Mutations in a minibinder designed against a bacterial GrpB family protein

The target was a bacterial GrpB family protein: MEPSPRRVLQAVSDASARDWALIAARRGGGHEMGATPDKVAALLDTTRALDGIGAPHALIGGVAVGIHSGVPRATADTDIAVMSTFERAVIVQALTKAAFRLTGEFAHSANFRHPSGEPVQLVFDVAFDAMIGRAERFPIGTADVRIVRKADLIAMKERAAADPSRPRSKALRDRADVELLRGDVPDPDEGW

The starting minibinder was: MSEKQKKKDKKAKAYIKAILRNGMEIFEDEGFADLYEMVSKGASLEEIEKAVKKFQKSAPPEDIDLNEYLKYLLEKVQLYIKKVNQ

Computed backbone of the complex, before any changes:
Amino acid sequence: MEPSPRRVLQAVSDASARDWALIAARRGGGHEMGATPDKVAALLDTTRALDGIGAPHALIGGVAVGIHSGVPRATADTDIAVMSTFERAVIVQALTKAAFRLTGEFAHSANFRHPSGEPVQLVFDVAFDAMIGRAERFPIGTADVRIVRKADLIAMKERAAADPSRPRSKALRDRADVELLRGDVPDPDEGW
Amino acid sequence: MSEKQKKKDKKAKAYIKAILRNGMEIFEDEGFADLYEMVSKGASLEEIEKAVKKFQKSAPPEDIDLNEYLKYLLEKVQLYIKKVNQ
Repeated sequence: MEPSPRRVLQAVSDASARDWALIAARRGGGHEMGATPDKVAALLDTTRALDGIGAPHALIGGVAVGIHSGVPRATADTDIAVMSTFERAVIVQALTKAAFRLTGEFAHSANFRHPSGEPVQLVFDVAFDAMIGRAERFPIGTADVRIVRKADLIAMKERAAADPSRPRSKALRDRADVELLRGDVPDPDEGW
Repeated sequence: MSEKQKKKDKKAKAYIKAILRNGMEIFEDEGFADLYEMVSKGASLEEIEKAVKKFQKSAPPEDIDLNEYLKYLLEKVQLYIKKVNQ
């Protein structure tokens, strides 16, 4: 099911606001947003479910870029890498028990919908296993969330951007994320 | 350009690149990638403005979300031109 461009724009706007809320919680500490329904709730519920079964994991992707860079950036999914050797059936069961709905399964990923409607993607690729092992703990709300190290995220995106088979737009987005992570691009909503 | 204007110009272009990065994510339209490369290669703010207007004219009128985003981008570029010249 392909959402309309208007719905995509609304989801990006909401994700940018949620990414900022996540970054504010990490840096400012202490303030609970009223209801935290969206990417914050989805991330915390996913983290709790995976911790509850002992599945090693780490936040990756656009939310991780936002948290590490301190610049909110639009992203549709919350992406979490899970140790490739952990049994997927156990993971799916744990998320289902936490009221997530499985929406798709693929060779190296599984897509879920959090009760708030947030899309969550789990990635089961051996390429992330070492990065998961090096992941750092970040306080987000009342929990510690494991996030891929900034240096590993940069290295991964530089490798992806250098791949000649990668579509041009994706390679440019990877390079843009590296610029964000290195502090070269300020928040466009920040004043002069 | 004065040193102060050069710093403002650099900051403006960094802001524009962040908006273009988000446009690439939202729409996956080659126009955002083209503009991103143009800015990275040192285009002036005035050249960027002209390119955004051209993109705006080429956008299908029925794609309301794209047209609204390009309007937002153009407004920011025009604002930054003013701020650099102050």

All structures and binding effects described here were computed, not measured.

The first candidate carried A33D/D34N in helix 2 of the starting design, the initial template. Binder Ala33 had grazed target Arg168 and Leu172, while binder Asp34 formed a salt bridge with Arg168. The candidate was predicted to bind about as tightly as the template, which was retained. Asp33 hydrogen-bonded to target Ser169 and rested against Leu172, and Asn34 hydrogen-bonded to Arg168. These gains may have been offset by the loss of salt bridges to Arg168 from binder Asp34 and Glu30.

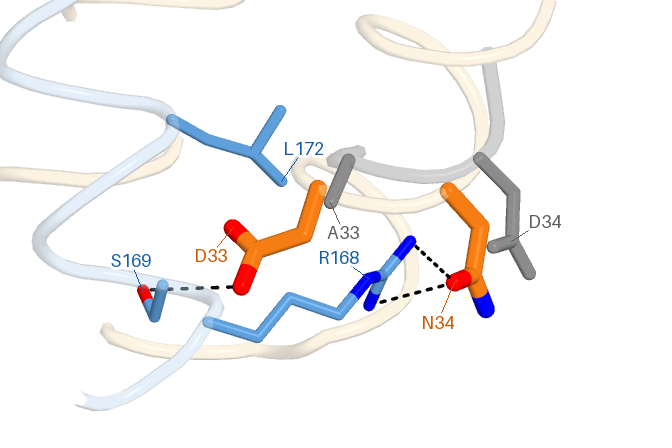
A33D/D34N near target Arg168, Ser169 and Leu172, with old side chains gray, new ones orange and target residues blue. The close-ups each come from a single predicted structure, whose polar contacts are dashed; the discussion ignores those that don't recur across predictions.

In Y15L/D34N, the same Asp34 mutation accompanied replacement of Tyr15 in helix 1, which had lain against target Pro186, Asp187, Pro188 and Trp192. The pair appeared roughly binding-neutral in the prediction and was not adopted. Leu15 reached only Pro188, but binder Lys11 gained contact with that proline and a hydrogen bond to the Asp187 backbone, perhaps compensating for the missing ring.

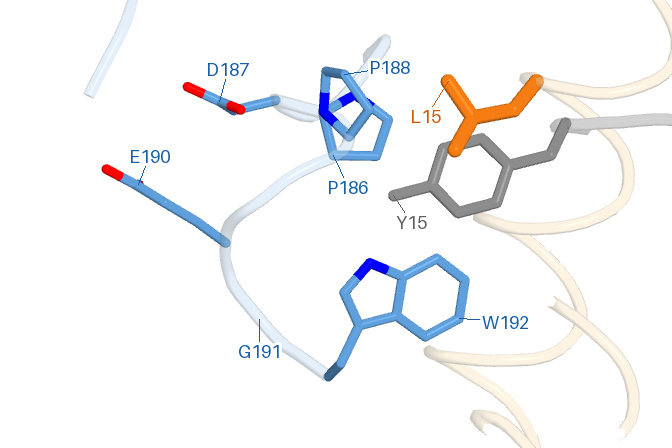
Y15L with target Pro186, Asp187, Pro188 and Trp192.

D34Y/Y69V replaced the aspartate paired with target Arg168 and a helix 4 tyrosine that had no stable target contact. With these mutations applied, predicted binding was reduced. Tyr34 found no lasting partner, Val69 only brushed target Leu22, and binder Glu30 lost its salt bridge to Arg168. Unlike asparagine, tyrosine supplied no replacement hydrogen bond to that arginine, which may have contributed.

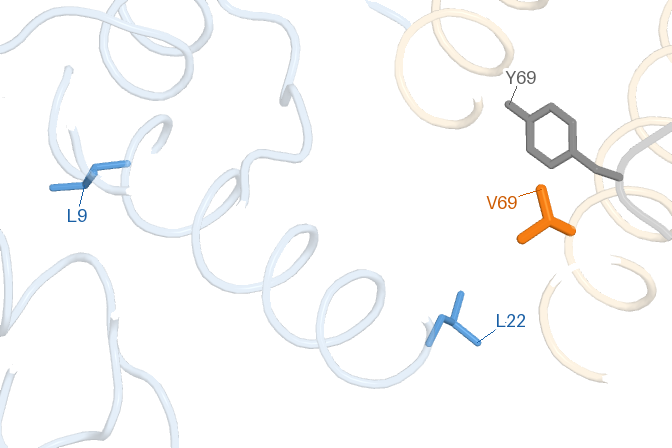
Y69V with target Leu9 and Leu22.

E28K/D65Y altered a loop glutamate that lightly touched target Arg173 and a helix 4 aspartate without a steady target partner. This candidate was predicted to bind more loosely than the template. Tyr65 settled against target Leu22, Ala25 and Arg26, but Lys28 placed a positive charge near Arg173. Repulsion plausibly outweighed the added packing.

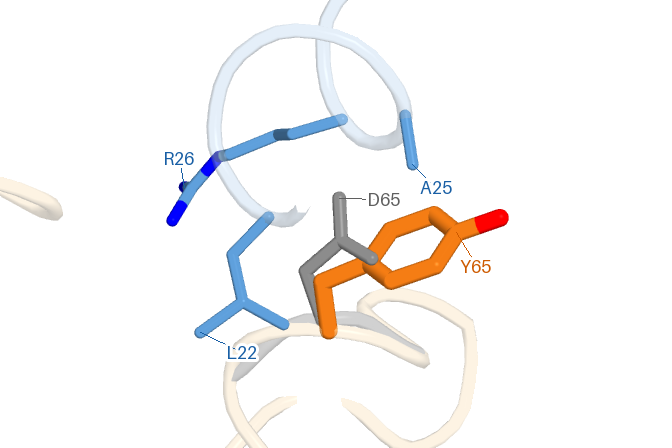
D65Y with target Leu22, Ala25 and Arg26, the old binder superimposed on the new pose.

A12V/I26L lay in helix 1, where Ala12 touched target Trp192 and Ile26 made no persistent target contact. Taken together, the mutations appeared to disfavor binding in the model. Val12 still met Trp192 and Leu26 reached target Asp19 and Trp20, but binder Tyr80 lost contact with Trp192. The branched valine may have crowded the space around that tryptophan.

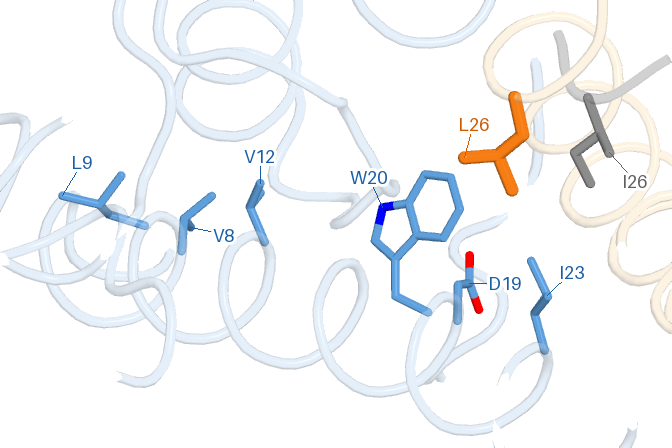
I26L with target Asp19, Trp20 and Ile23.

R21Y/Y80F changed helices 1 and 4. Binder Arg21 had formed a salt bridge with target Asp177 and lain against Ala176, Arg73 and Arg173 despite the like charges, while binder Tyr80 touched target Trp192. With both mutations in place, binding was expected to weaken. The complex could not be modelled reliably, so loss of the Asp177 salt bridge was only a possible cause.

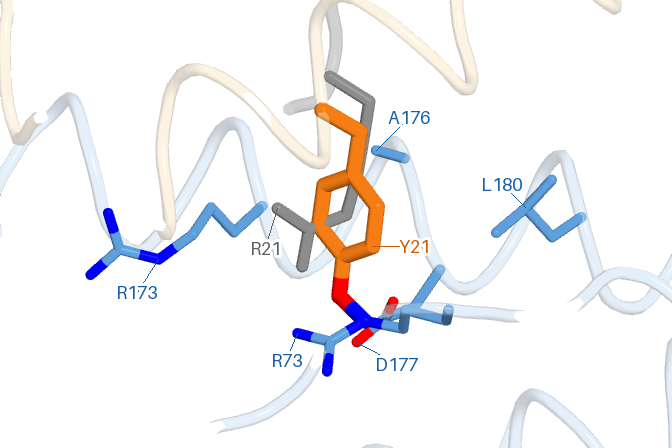
R21Y with target Arg73, Arg173, Ala176 and Asp177.

I26E/E30Y replaced binder Ile26, which lacked a steady target contact, and Glu30 in helix 2, which paired with target Arg168. The candidate was predicted to bind far more loosely. No dependable pose emerged to explain this, although a charge at a formerly hydrophobic position and removal of a salt bridge could both have been costly.

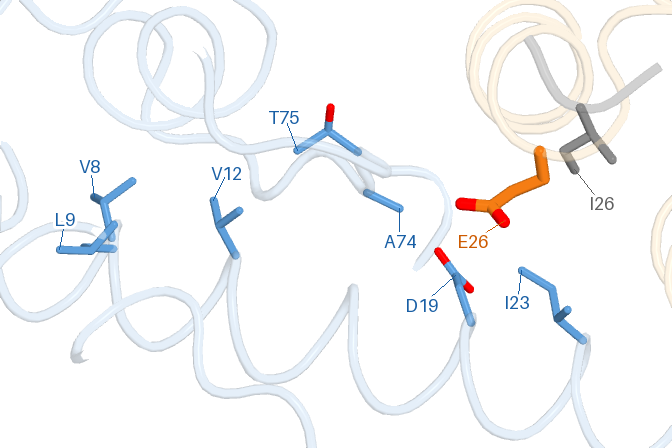
I26E with target Val8, Leu9, Val12, Asp19 and Ile23.

K11F/D34N exchanged a helix 1 lysine that rested on target Trp192, along with the aspartate bridging to target Arg168. As a pair, these appeared to disfavor modelled binding. Phe11 contacted target Pro186, Pro188 and Trp192, and Asn34 hydrogen-bonded to Arg168, but binder Lys8 no longer touched Trp192. Because D34N had been tolerated in other pairs, the bulky ring was the likelier cause.

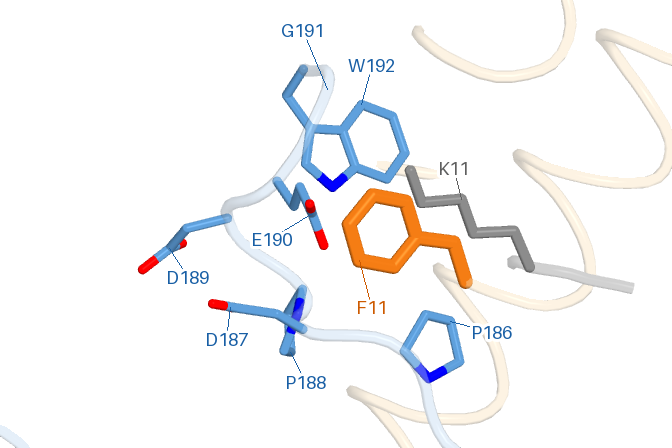
K11F with target Pro186, Pro188 and Trp192.

N22F/I26T changed helix 1 at Asn22, which sat against target Ala74, and at Ile26, which had no regular target partner. With these applied, computed binding was reduced. The binder's placement was too uncertain for contacts to explain the result.

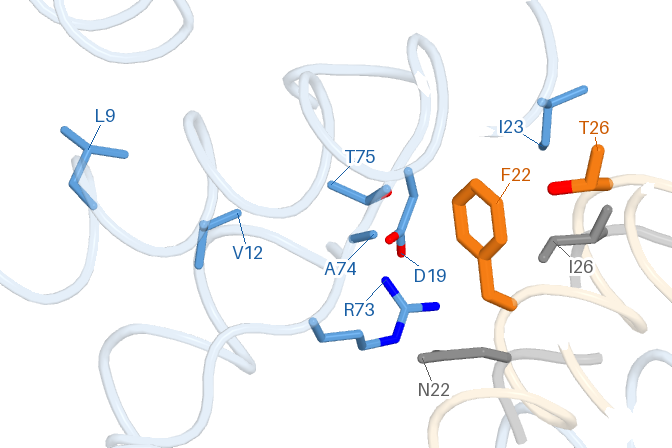
N22F/I26T with target Val12, Ile23, Arg73 and Ala74.

Y15L/A33D combined two earlier mutations, replacing the tyrosine that lay along target Pro186 to Pro188 and Trp192, and the alanine that skimmed target Arg168 and Leu172. This candidate was predicted to bind more tightly and became the template. Leu15 touched Pro188 and Trp192, binder Lys11 again reached Pro188 and the Asp187 backbone, and Asp33 hydrogen-bonded to target Ser169 while contacting Leu172. Each mutation had been neutral alongside D34N, so either small benefits added up or D34N had masked them.

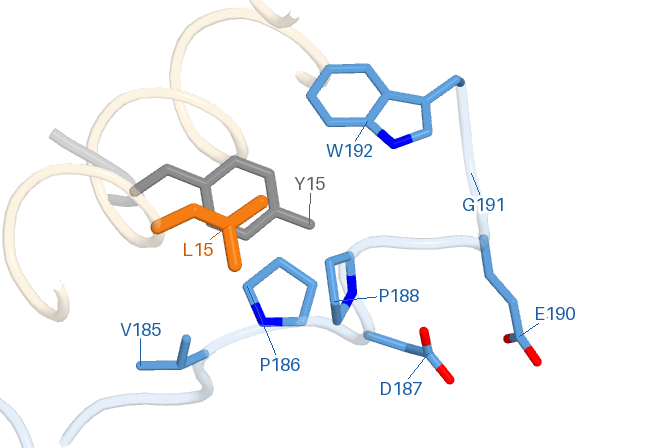
Y15L with target Pro186, Asp187, Pro188 and Trp192.

K8Q/N22D was made in helix 1 of the new template, where Lys8 leaned on target Trp192 and Asn22 hydrogen-bonded to the backbone of target Ala74. Together, the mutations appeared unfavorable for predicted binding. Gln8 kept its Trp192 contact, although binder Leu15 lost its own, and Asp22 only grazed target Arg73 and Ala74. Aspartate lacks asparagine's side-chain hydrogen-bond donor, which could explain the lost backbone bond.

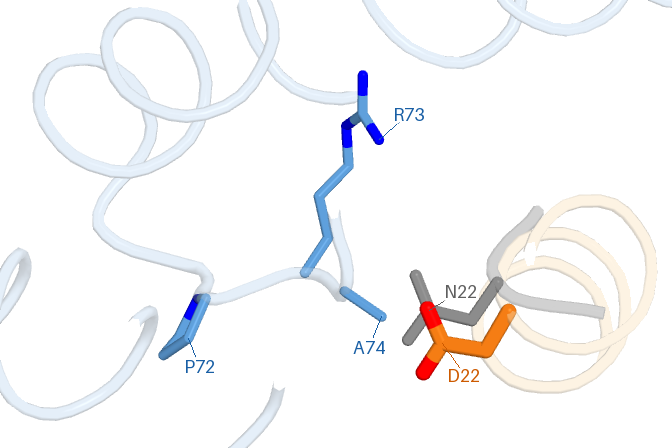
N22D with target Pro72, Arg73 and Ala74.

N22L/F27S replaced the same Ala74-bound asparagine and a loop phenylalanine that lay against target Arg26. With this pair applied, predicted binding was greatly reduced. Leu22 touched Ala74 without hydrogen-bonding, Ser27 made no stable target contact, and binder Arg21 lost contact with target Arg73. Packing alone seemed a poor substitute for the amide, although the serine may have shared responsibility.

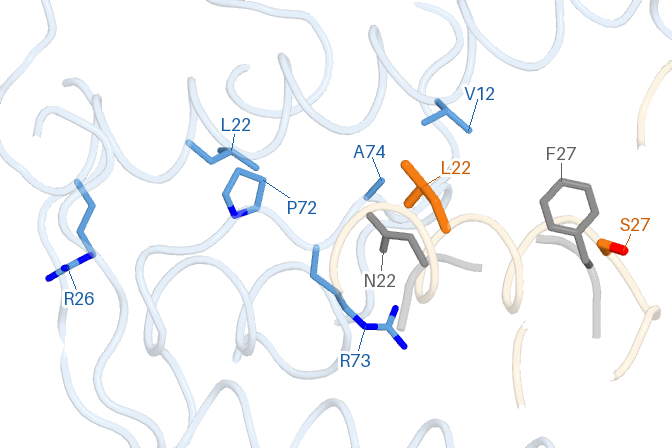
N22L/F27S with target Arg26, Pro72, Arg73 and Ala74.

K8Q/K11L changed two helix 1 lysines that touched target Trp192. In this template, Lys11 also contacted target Pro186 and Pro188 and hydrogen-bonded to the backbones of Asp187 and Glu190. Taken jointly, the mutations appeared to disfavor modelled binding strongly. Gln8 stayed on Trp192 and Leu11 met Pro186 and Trp192, but the backbone bonds were gone. Leucine, like phenylalanine earlier, cannot donate such bonds, suggesting that the amino group of Lys11 mattered, though K8Q was never tested alone.

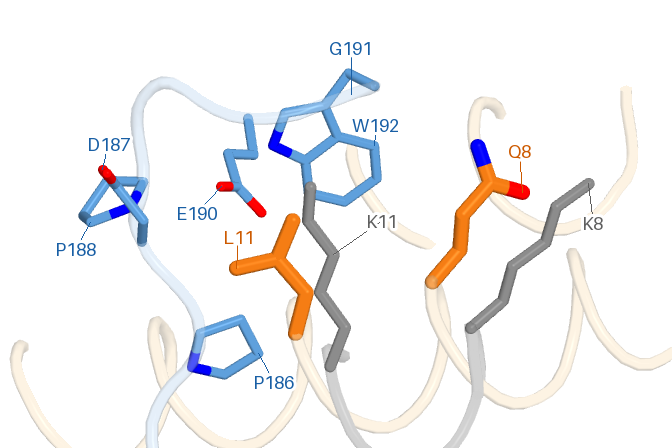
K8Q/K11L with target Pro186, Asp187, Glu190 and Trp192.

L15Y/D33E restored tyrosine where Leu15 touched target Pro188 and Trp192, and lengthened the acidic side chain that met target Ser169 and Leu172. The candidate was predicted to bind far more loosely than the template. Tyr15 regained its original contacts, while Glu33 kept those of aspartate and added a backbone hydrogen bond with target Arg168. These local contacts did not explain the decline. Elsewhere, binder Asn22 lost its hold on target Ala74, so the larger side chains may have shifted the binder.

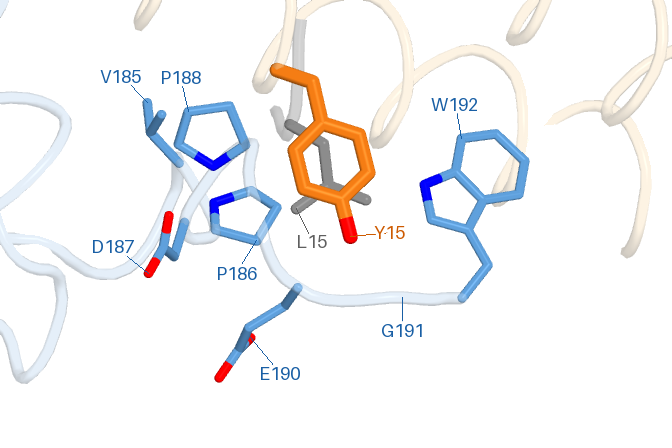
L15Y with target Pro186, Asp187, Pro188 and Trp192.

F27R/D34N replaced the loop phenylalanine resting on target Arg26 and the aspartate paired with target Arg168. With these applied, predicted binding was enhanced, and the candidate became the template. Arg27 only brushed target Arg173, and Asn34 hydrogen-bonded to Arg168. Binder Asn22 gained a hydrogen bond to the backbone of target Pro72, while binder Asp33 traded its bond to target Ser169 for a salt bridge with Arg173. The benefit may therefore have been indirect, and could not be assigned to either mutation alone.

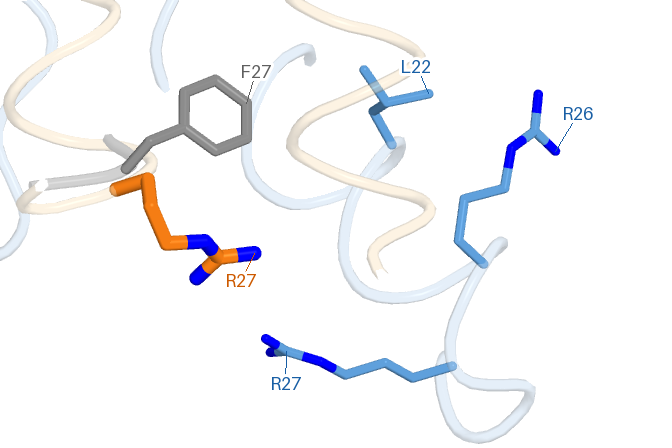
F27R with target Leu22, Arg26 and Arg27.

The best design overall carried Y15L/F27R/A33D/D34N, had a confidently modelled interface and was predicted to bind far better than the starting minibinder. Its sequence was: MSEKQKKKDKKAKALIKAILRNGMEIREDEGFDNLYEMVSKGASLEEIEKAVKKFQKSAPPEDIDLNEYLKYLLEKVQLYIKKVNQ

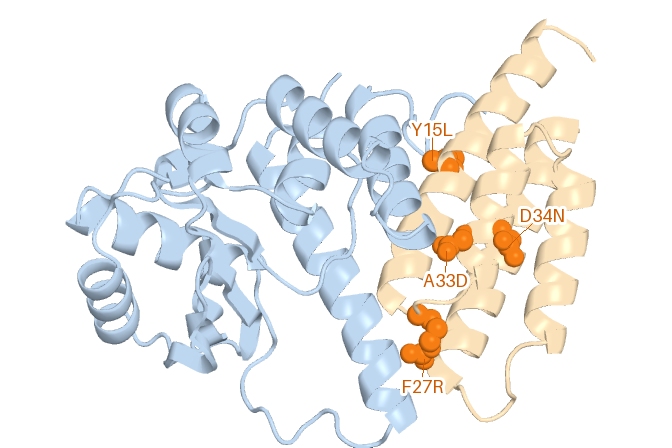
The final complex, with the target pale blue, the binder pale orange and the Y15L/F27R/A33D/D34N side chains as orange spheres.

Overall, the predictions favored a binder that surrounded target Trp192 with Lys8, Lys11, a small Ala12, Leu15, Tyr80 and Lys83. Leucine at position 15 seemed to let Lys11 donate hydrogen bonds to the target loop at Asp187 and Glu190. Further along helix 1, the preferred residues were Arg21, paired with target Asp177, and Asn22, whose amide engaged the target backbone at Pro72 and Ala74. In helix 2, the models favored a short acid at position 33, beside target Leu172 and Arg173, and a small polar partner for target Arg168 at position 34, best as asparagine together with binder Arg27. Binder Lys17 and Tyr36 held target Glu179, and binder Met24 and Glu37 lay against target Leu172, but these positions were never varied.

Because mutations came in pairs, individual liabilities remained inferences. The predictions argued against hydrophobic replacements for binder Lys11, aromatic residues at positions 21 and 34, replacement of Asn22 or Ile26, and a positive charge at position 28. Added packing did not improve predicted binding when it came with charge repulsion or the loss of backbone hydrogen bonds.